The target was an Imm33-like domain-containing protein from Bacillota.

Target sequence: MIKFSDKIVTAKNVLQLDEVYLQRASDCEKGDSGWYIGSVEETEDELEAFYAYQLLKIRPSIIQVLALPYEYLVVFEKGKIKAILDDKDVDVWNGVIN

Starting binder: GKEPIDLKEYIKKRLENGKYFKSVFKGKKPKSQIVEDIEWQFKADSRAFEGDLRMALMKRGYSPREAIEIAKEQAKIYKALLRKKLEEKLKELQ

Every structure and binding outcome here was computed, and none was measured.

## Variant 1: W40R/A48D

The starting binder served as the first baseline. On its helix 3, W40 lay against target L47 and E48, and A48 against target Y36 and L47. Predicted affinity decreased sharply, and no reliable binding pose emerged. Charged groups probably suited this partly hydrophobic surface poorly, though the two swaps' effects could not be separated.

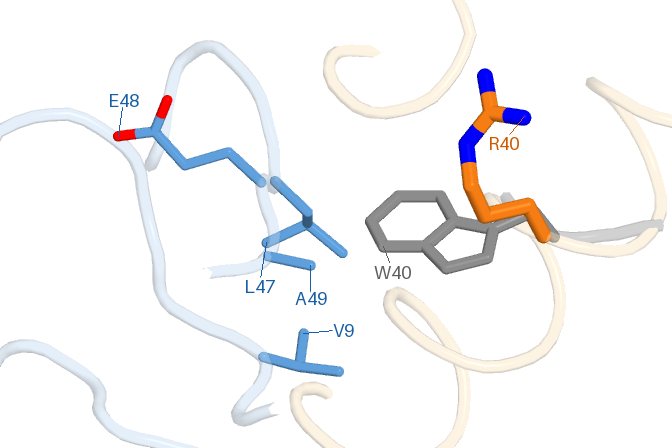
W40R laid onto the baseline pose near target V9, L47 and E48, with the old side chain gray, the new one orange and target residues blue. Here and below, any dashes link polar atoms that lie close in one sampled model; the discussion ignores those that don't recur across predictions.

## Variant 2: Y20K/M55F

Binder Y20, on helix 2, touched target D45 and E46, while M55, on helix 3, nestled among target Y21, V40, L73 and V75. The pair decreased predicted affinity. K20 touched target E46 and formed a backbone hydrogen bond with L47. F55 missed target V75, and binder Y10 and R14 lost target E42. A rigid ring may have fitted less well than flexible methionine, but either swap could have been responsible.

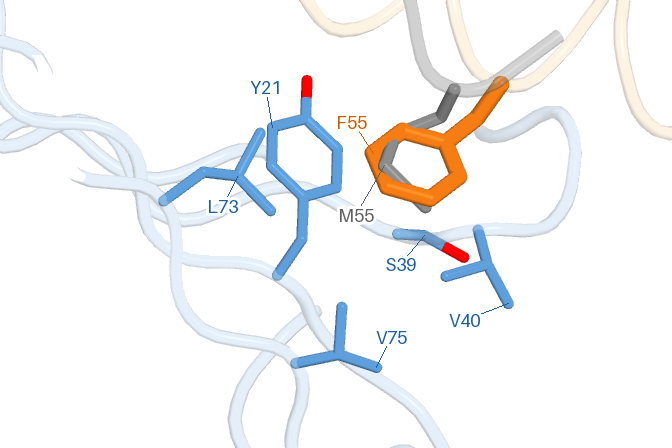
M55F among target Y21, V40, L73 and V75.

## Variant 3: A48T/M55W

These swaps enlarged binder A48, beside target Y36 and L47, and binder M55, in the hydrophobic patch around target L73. A large decrease in predicted affinity followed. The binder could not be placed with confidence, so crowding at either site was only a plausible guess.

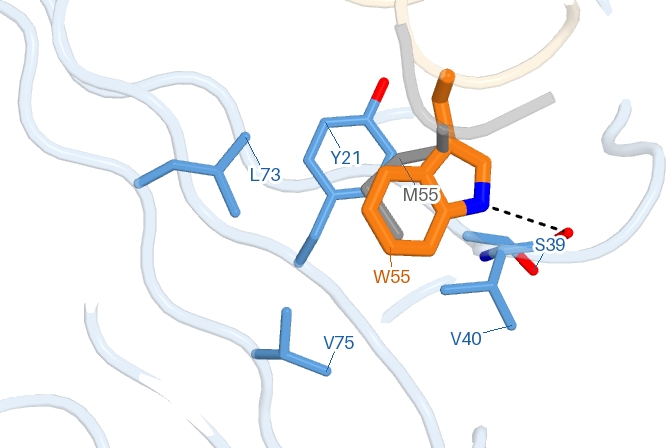
M55W with target Y21, V40, L73 and V75.

## Variant 4: D52L/M55L

Binder D52, on helix 3, hydrogen-bonded to target Y21 through both backbone and side chain, and binder M55 leaned on the same tyrosine. With leucine at both positions, predicted affinity decreased steeply. No dependable pose remained. Leucine cannot supply aspartate's side-chain hydrogen bond, which may have contributed.

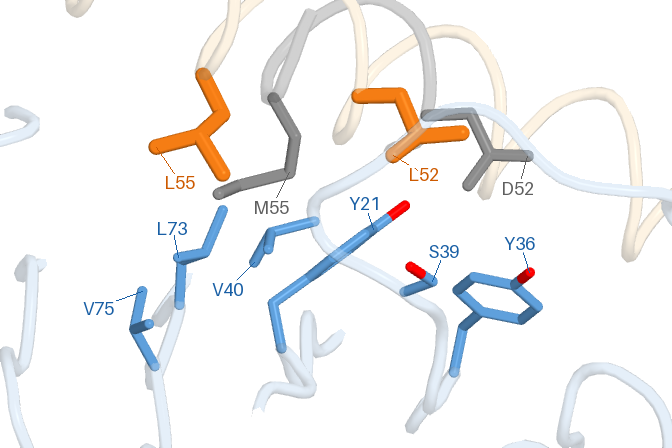
D52L/M55L near target Y21, Y36, V40 and L73.

## Variant 5: A44W/E50H

On binder helix 3, A44 touched target V9 and E50 hydrogen-bonded to target Q23. Predicted affinity decreased greatly. H50 kept the bond, and W44 spread across target V9, D32, G34, W35 and Y36, but binder Y10 and R14 lost target E42. The bulky indole may have shifted the binder, gaining local contact at a cost elsewhere.

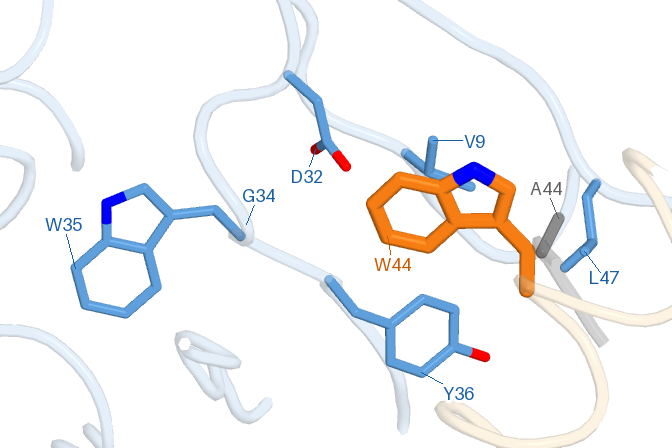
A44W beside target V9, D32, G34, W35 and Y36.

## Variant 6: W40K

This swap changed only binder W40, which rested on target L47 and E48. It caused a large decrease in predicted affinity and left the pose uncertain. Together with variant 1, this suggested that a slender, positive side chain could not replace the broad aromatic face, even beside an acidic target residue.

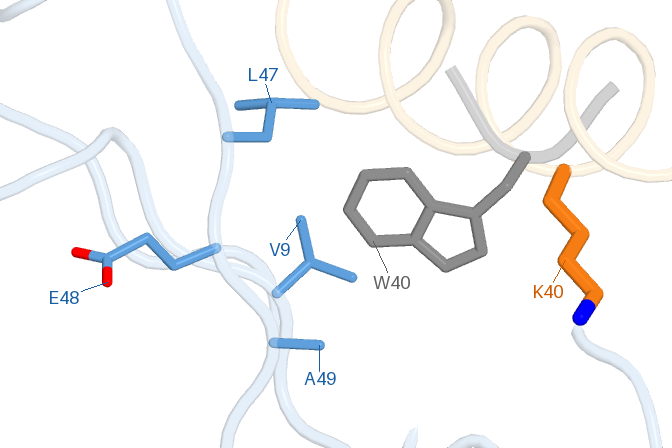
W40K near target V9, L47, E48 and A49.

## Variant 7: I68R

Binder I68, on helix 4, only grazed target Q23 and D89. Arginine increased predicted affinity, and I68R was carried forward into the baseline. R68 formed salt bridges with target E71 and D89 and hydrogen bonds to the backbones of target E71 and D86. Its long, positive side chain apparently suited these acidic surroundings enough to outweigh losing the links from binder E50 to target Q23 and binder K72 to target E71.

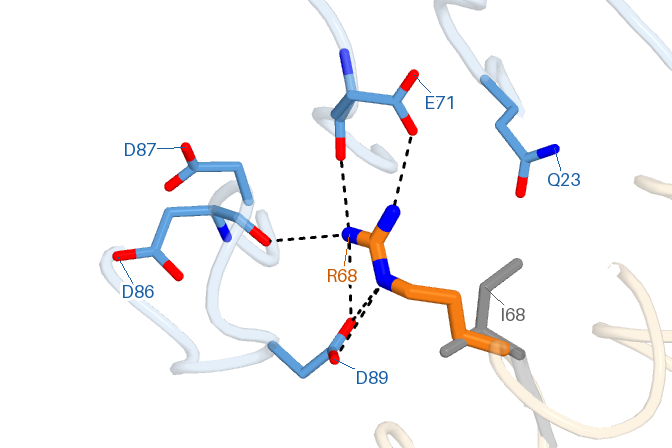
I68R among target Q23, E71, D86 and D89.

## Variant 8: R65K

On helix 4, binder R65 lay against target D89. Predicted affinity was essentially unchanged by lysine, and the swap was not kept. K65 held the same contact, suggesting that either long, positive residue could serve. Binder K72 also regained its salt bridge to target E71, without evident benefit.

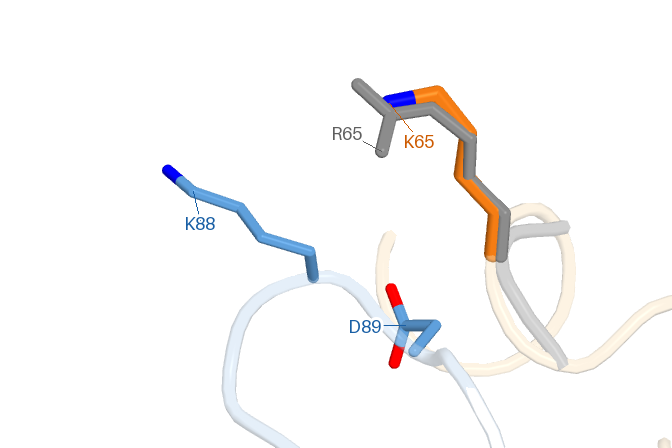
R65K beside target K88 and D89.

## Variant 9: K59R

Binder K59, on helix 3, formed a salt bridge with target E41. The swap left predicted affinity about level, so the baseline stood. R59 instead touched target V40 and hydrogen-bonded to its backbone, perhaps an even trade.

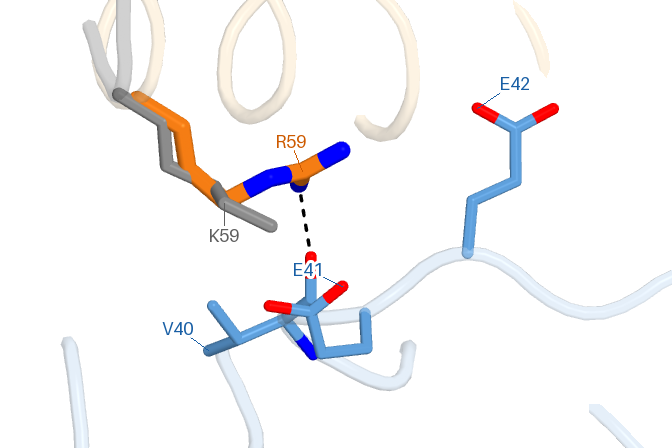
K59R near target V40, E41 and E42.

## Variant 10: E50H

In this baseline, binder E50 only brushed target Q23. Predicted affinity held steady, and E50 stayed. H50 hydrogen-bonded to target Q23, but such bonds often add little because they replace bonds to water. The result pointed to A44W as the likelier problem in variant 5, although the baselines differed.

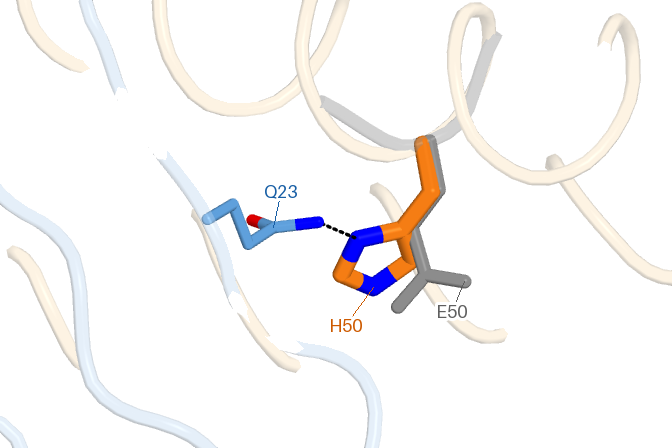
E50H beside target Q23.

## Variant 11: D52L

Binder D52 hydrogen-bonded to target Y21 and also touched target E42. Leucine alone decreased predicted affinity sharply. L52 lost the bonds and merely skimmed target Y36, S39 and E41, while binder M55 lost target V75 and binder K59 lost its salt bridge. Aspartate therefore seemed to help seat this stretch of helix 3.

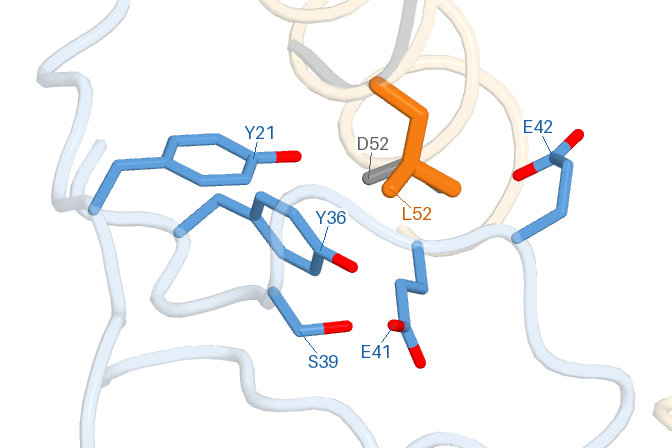
D52L among target Y21, Y36, S39, E41 and E42.

## Variant 12: K43E/D52L

Here the replacement of binder D52, the partner of target Y21, came with a charge reversal at binder K43, a helix 3 residue salt-bridged to target E29. Predicted affinity again decreased greatly. E43 found no lasting partner, while L52 kept the backbone bond to target Y21 but lacked the side-chain one. That missing bond was common to both modelled D52L poses. Because D52L was already costly alone, the effect of K43E remained unclear.

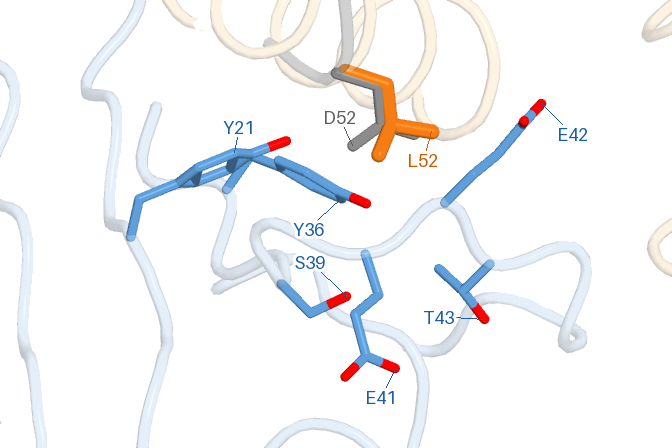
D52L near target Y21, E41, E42 and T43.

## Variant 13: Y20N/R54V

Binder Y20 now made only glancing contact with target E44 and D45. Binder R54, on helix 3, hydrogen-bonded to target Q23, lay along L73 and formed a salt bridge with D89. The variant showed a decrease in predicted affinity. N20 stayed peripheral, V54 scarcely reached target Q23 and L73, and binder R68 lost its salt bridge to target E71. Short, uncharged valine was the likelier cause, although it was not tested alone.

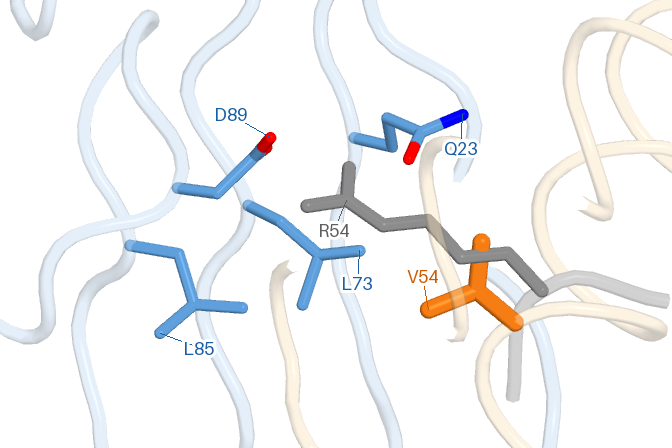
R54V with target Q23, L73, L85 and D89.

## Variant 14: M58Q

On helix 3, binder M58 touched target L73 and L85. Little changed in predicted affinity, and the swap was set aside. Polar Q58 made only faint contact with those leucines, so this hydrophobic contact appeared dispensable.

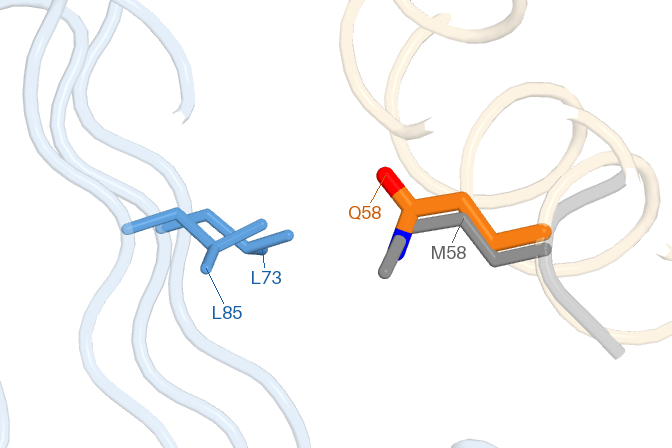
M58Q beside target L73 and L85.

## Variant 15: R54K

This swap returned to binder R54 and its contacts with target Q23, L73 and D89. Predicted affinity stayed about the same, and the baseline kept arginine. K54 lost the hydrogen bond to target Q23 but preserved the L73 contact and D89 salt bridge. Read alongside variant 13, this suggested that reach and positive charge mattered more than the hydrogen bond.

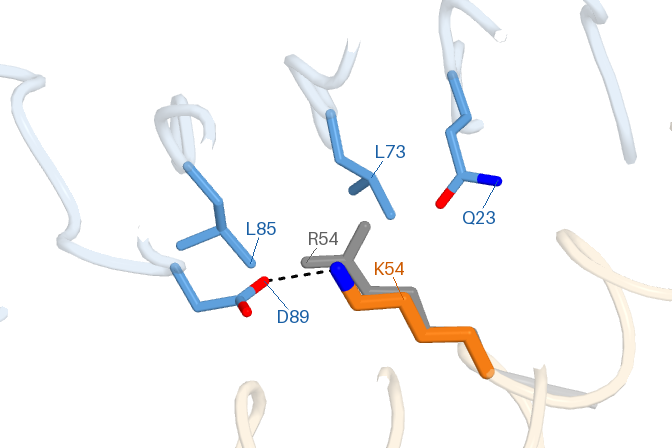
R54K with target Q23, L73, L85 and D89.

## Variant 16: G51L

Binder G51, on helix 3, sat just within reach of target Y21 and Q23. Leucine made no appreciable difference to predicted affinity and was not retained. L51 settled against target Y21, L22, Q23 and Y36, but binder Y10 and N17 lost target E42 and E44, respectively. The gains and losses may have cancelled.

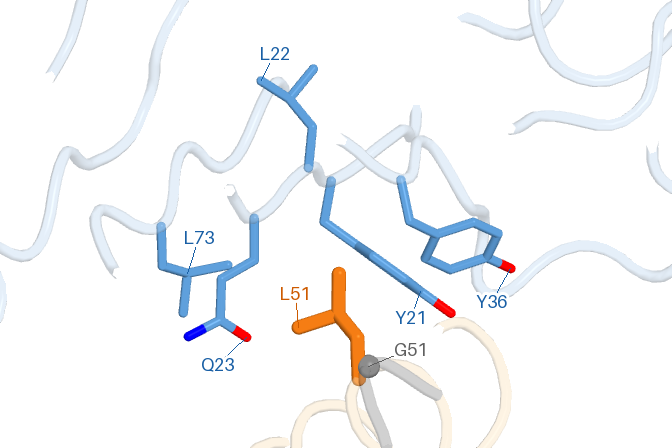
G51L among target Y21, L22, Q23 and Y36.

## Variant 17: Y20R/F42V

Binder Y20 lightly touched target E44 and D45, whereas binder F42, on helix 3, had no persistent target contact. Predicted affinity increased, and both swaps joined I68R in the baseline. R20 hydrogen-bonded to the backbone of target T43, and V42 remained out of steady contact. Binder A44 and K72 regained target V9 and E71, respectively. Arginine may have suited this acidic loop, but neither swap was isolated, and variant 2 showed that a positive charge at binder position 20 did not guarantee a gain.

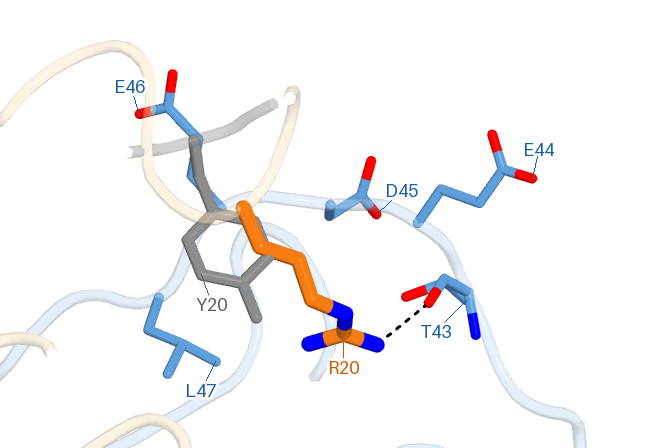
Y20R beside target T43, E44, D45 and E46.

## Variant 18: A48Y

The methyl group of binder A48 rested against target Y36 and L47. With tyrosine there, predicted affinity decreased. Y48 touched target G38 and L47 and made a backbone hydrogen bond to target Y21, but lost Y36. Binder Y10 and N17 also let go of the acidic loop. The ring probably forced the binder to reseat, consistent with a preference for alanine in variants 1 and 3.

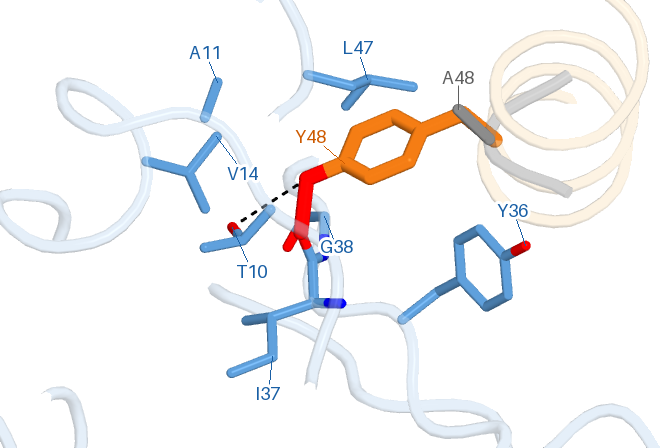
A48Y near target Y36, I37, G38 and L47.

## Variant 19: A67S

Binder A67, on helix 4, had no stable contact with the target. Predicted affinity was effectively unchanged, and alanine was kept. S67 likewise found no partner, probably explaining why its hydroxyl mattered so little.

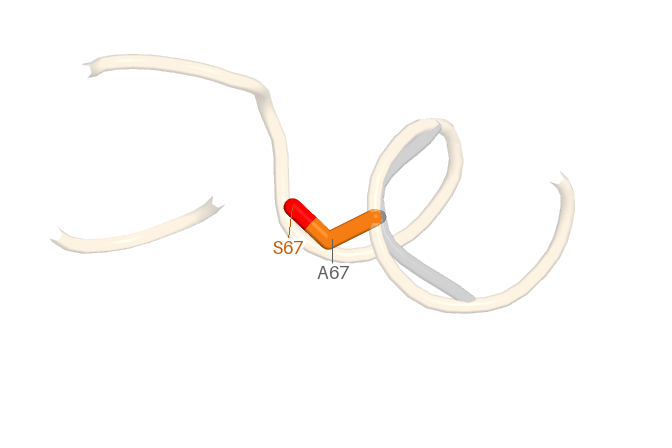
A67S, with no target residue close enough to be drawn.

## The final design and what the predictions favor

The best design was variant 17, carrying Y20R/F42V/I68R. Its modelled interface was confident, and its predicted affinity had increased greatly over the start.

Final binder: GKEPIDLKEYIKKRLENGKRFKSVFKGKKPKSQIVEDIEWQVKADSRAFEGDLRMALMKRGYSPREAREIAKEQAKIYKALLRKKLEEKLKELQ

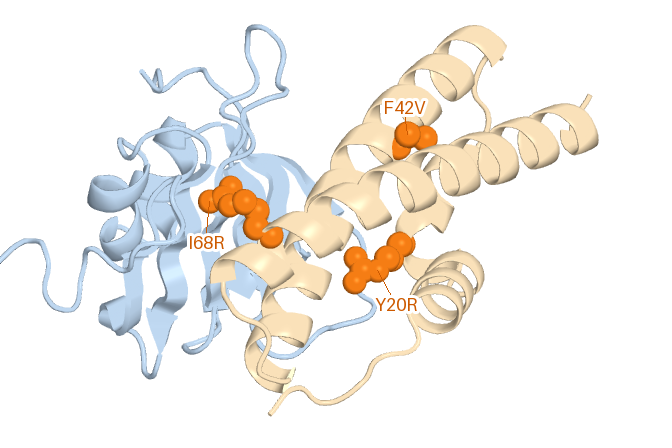
The whole final complex, with the target pale blue, the binder pale orange and the Y20R/F42V/I68R side chains as orange spheres.

The predictions favored an interface centred on binder helix 3. The clearest preferences were for aromatic W40 against target L47 and E48, and for D52 hydrogen-bonding to target Y21. Small side chains suited binder position 48 and probably 44. Flexible M55 appeared to suit the patch of target Y21, V40, L73 and V75, although it was only changed in paired swaps.

Around that centre, the predictions favored long, positive side chains facing acidic target residues: arginine at binder position 68 for target E71 and D89, arginine or lysine at 54 for target D89, and possibly arginine at 20, which came together with V42. Binder positions 50, 51, 58, 59, 65 and 67 tolerated the swaps tried singly.

The predictions argued against a positive charge at binder position 40, leucine at 52, bulk at 48, and, less certainly, large rings at 44 or 55 and a short, neutral residue at 54. Extra local contact brought no predicted gain when the binder also lost its hold on target E42.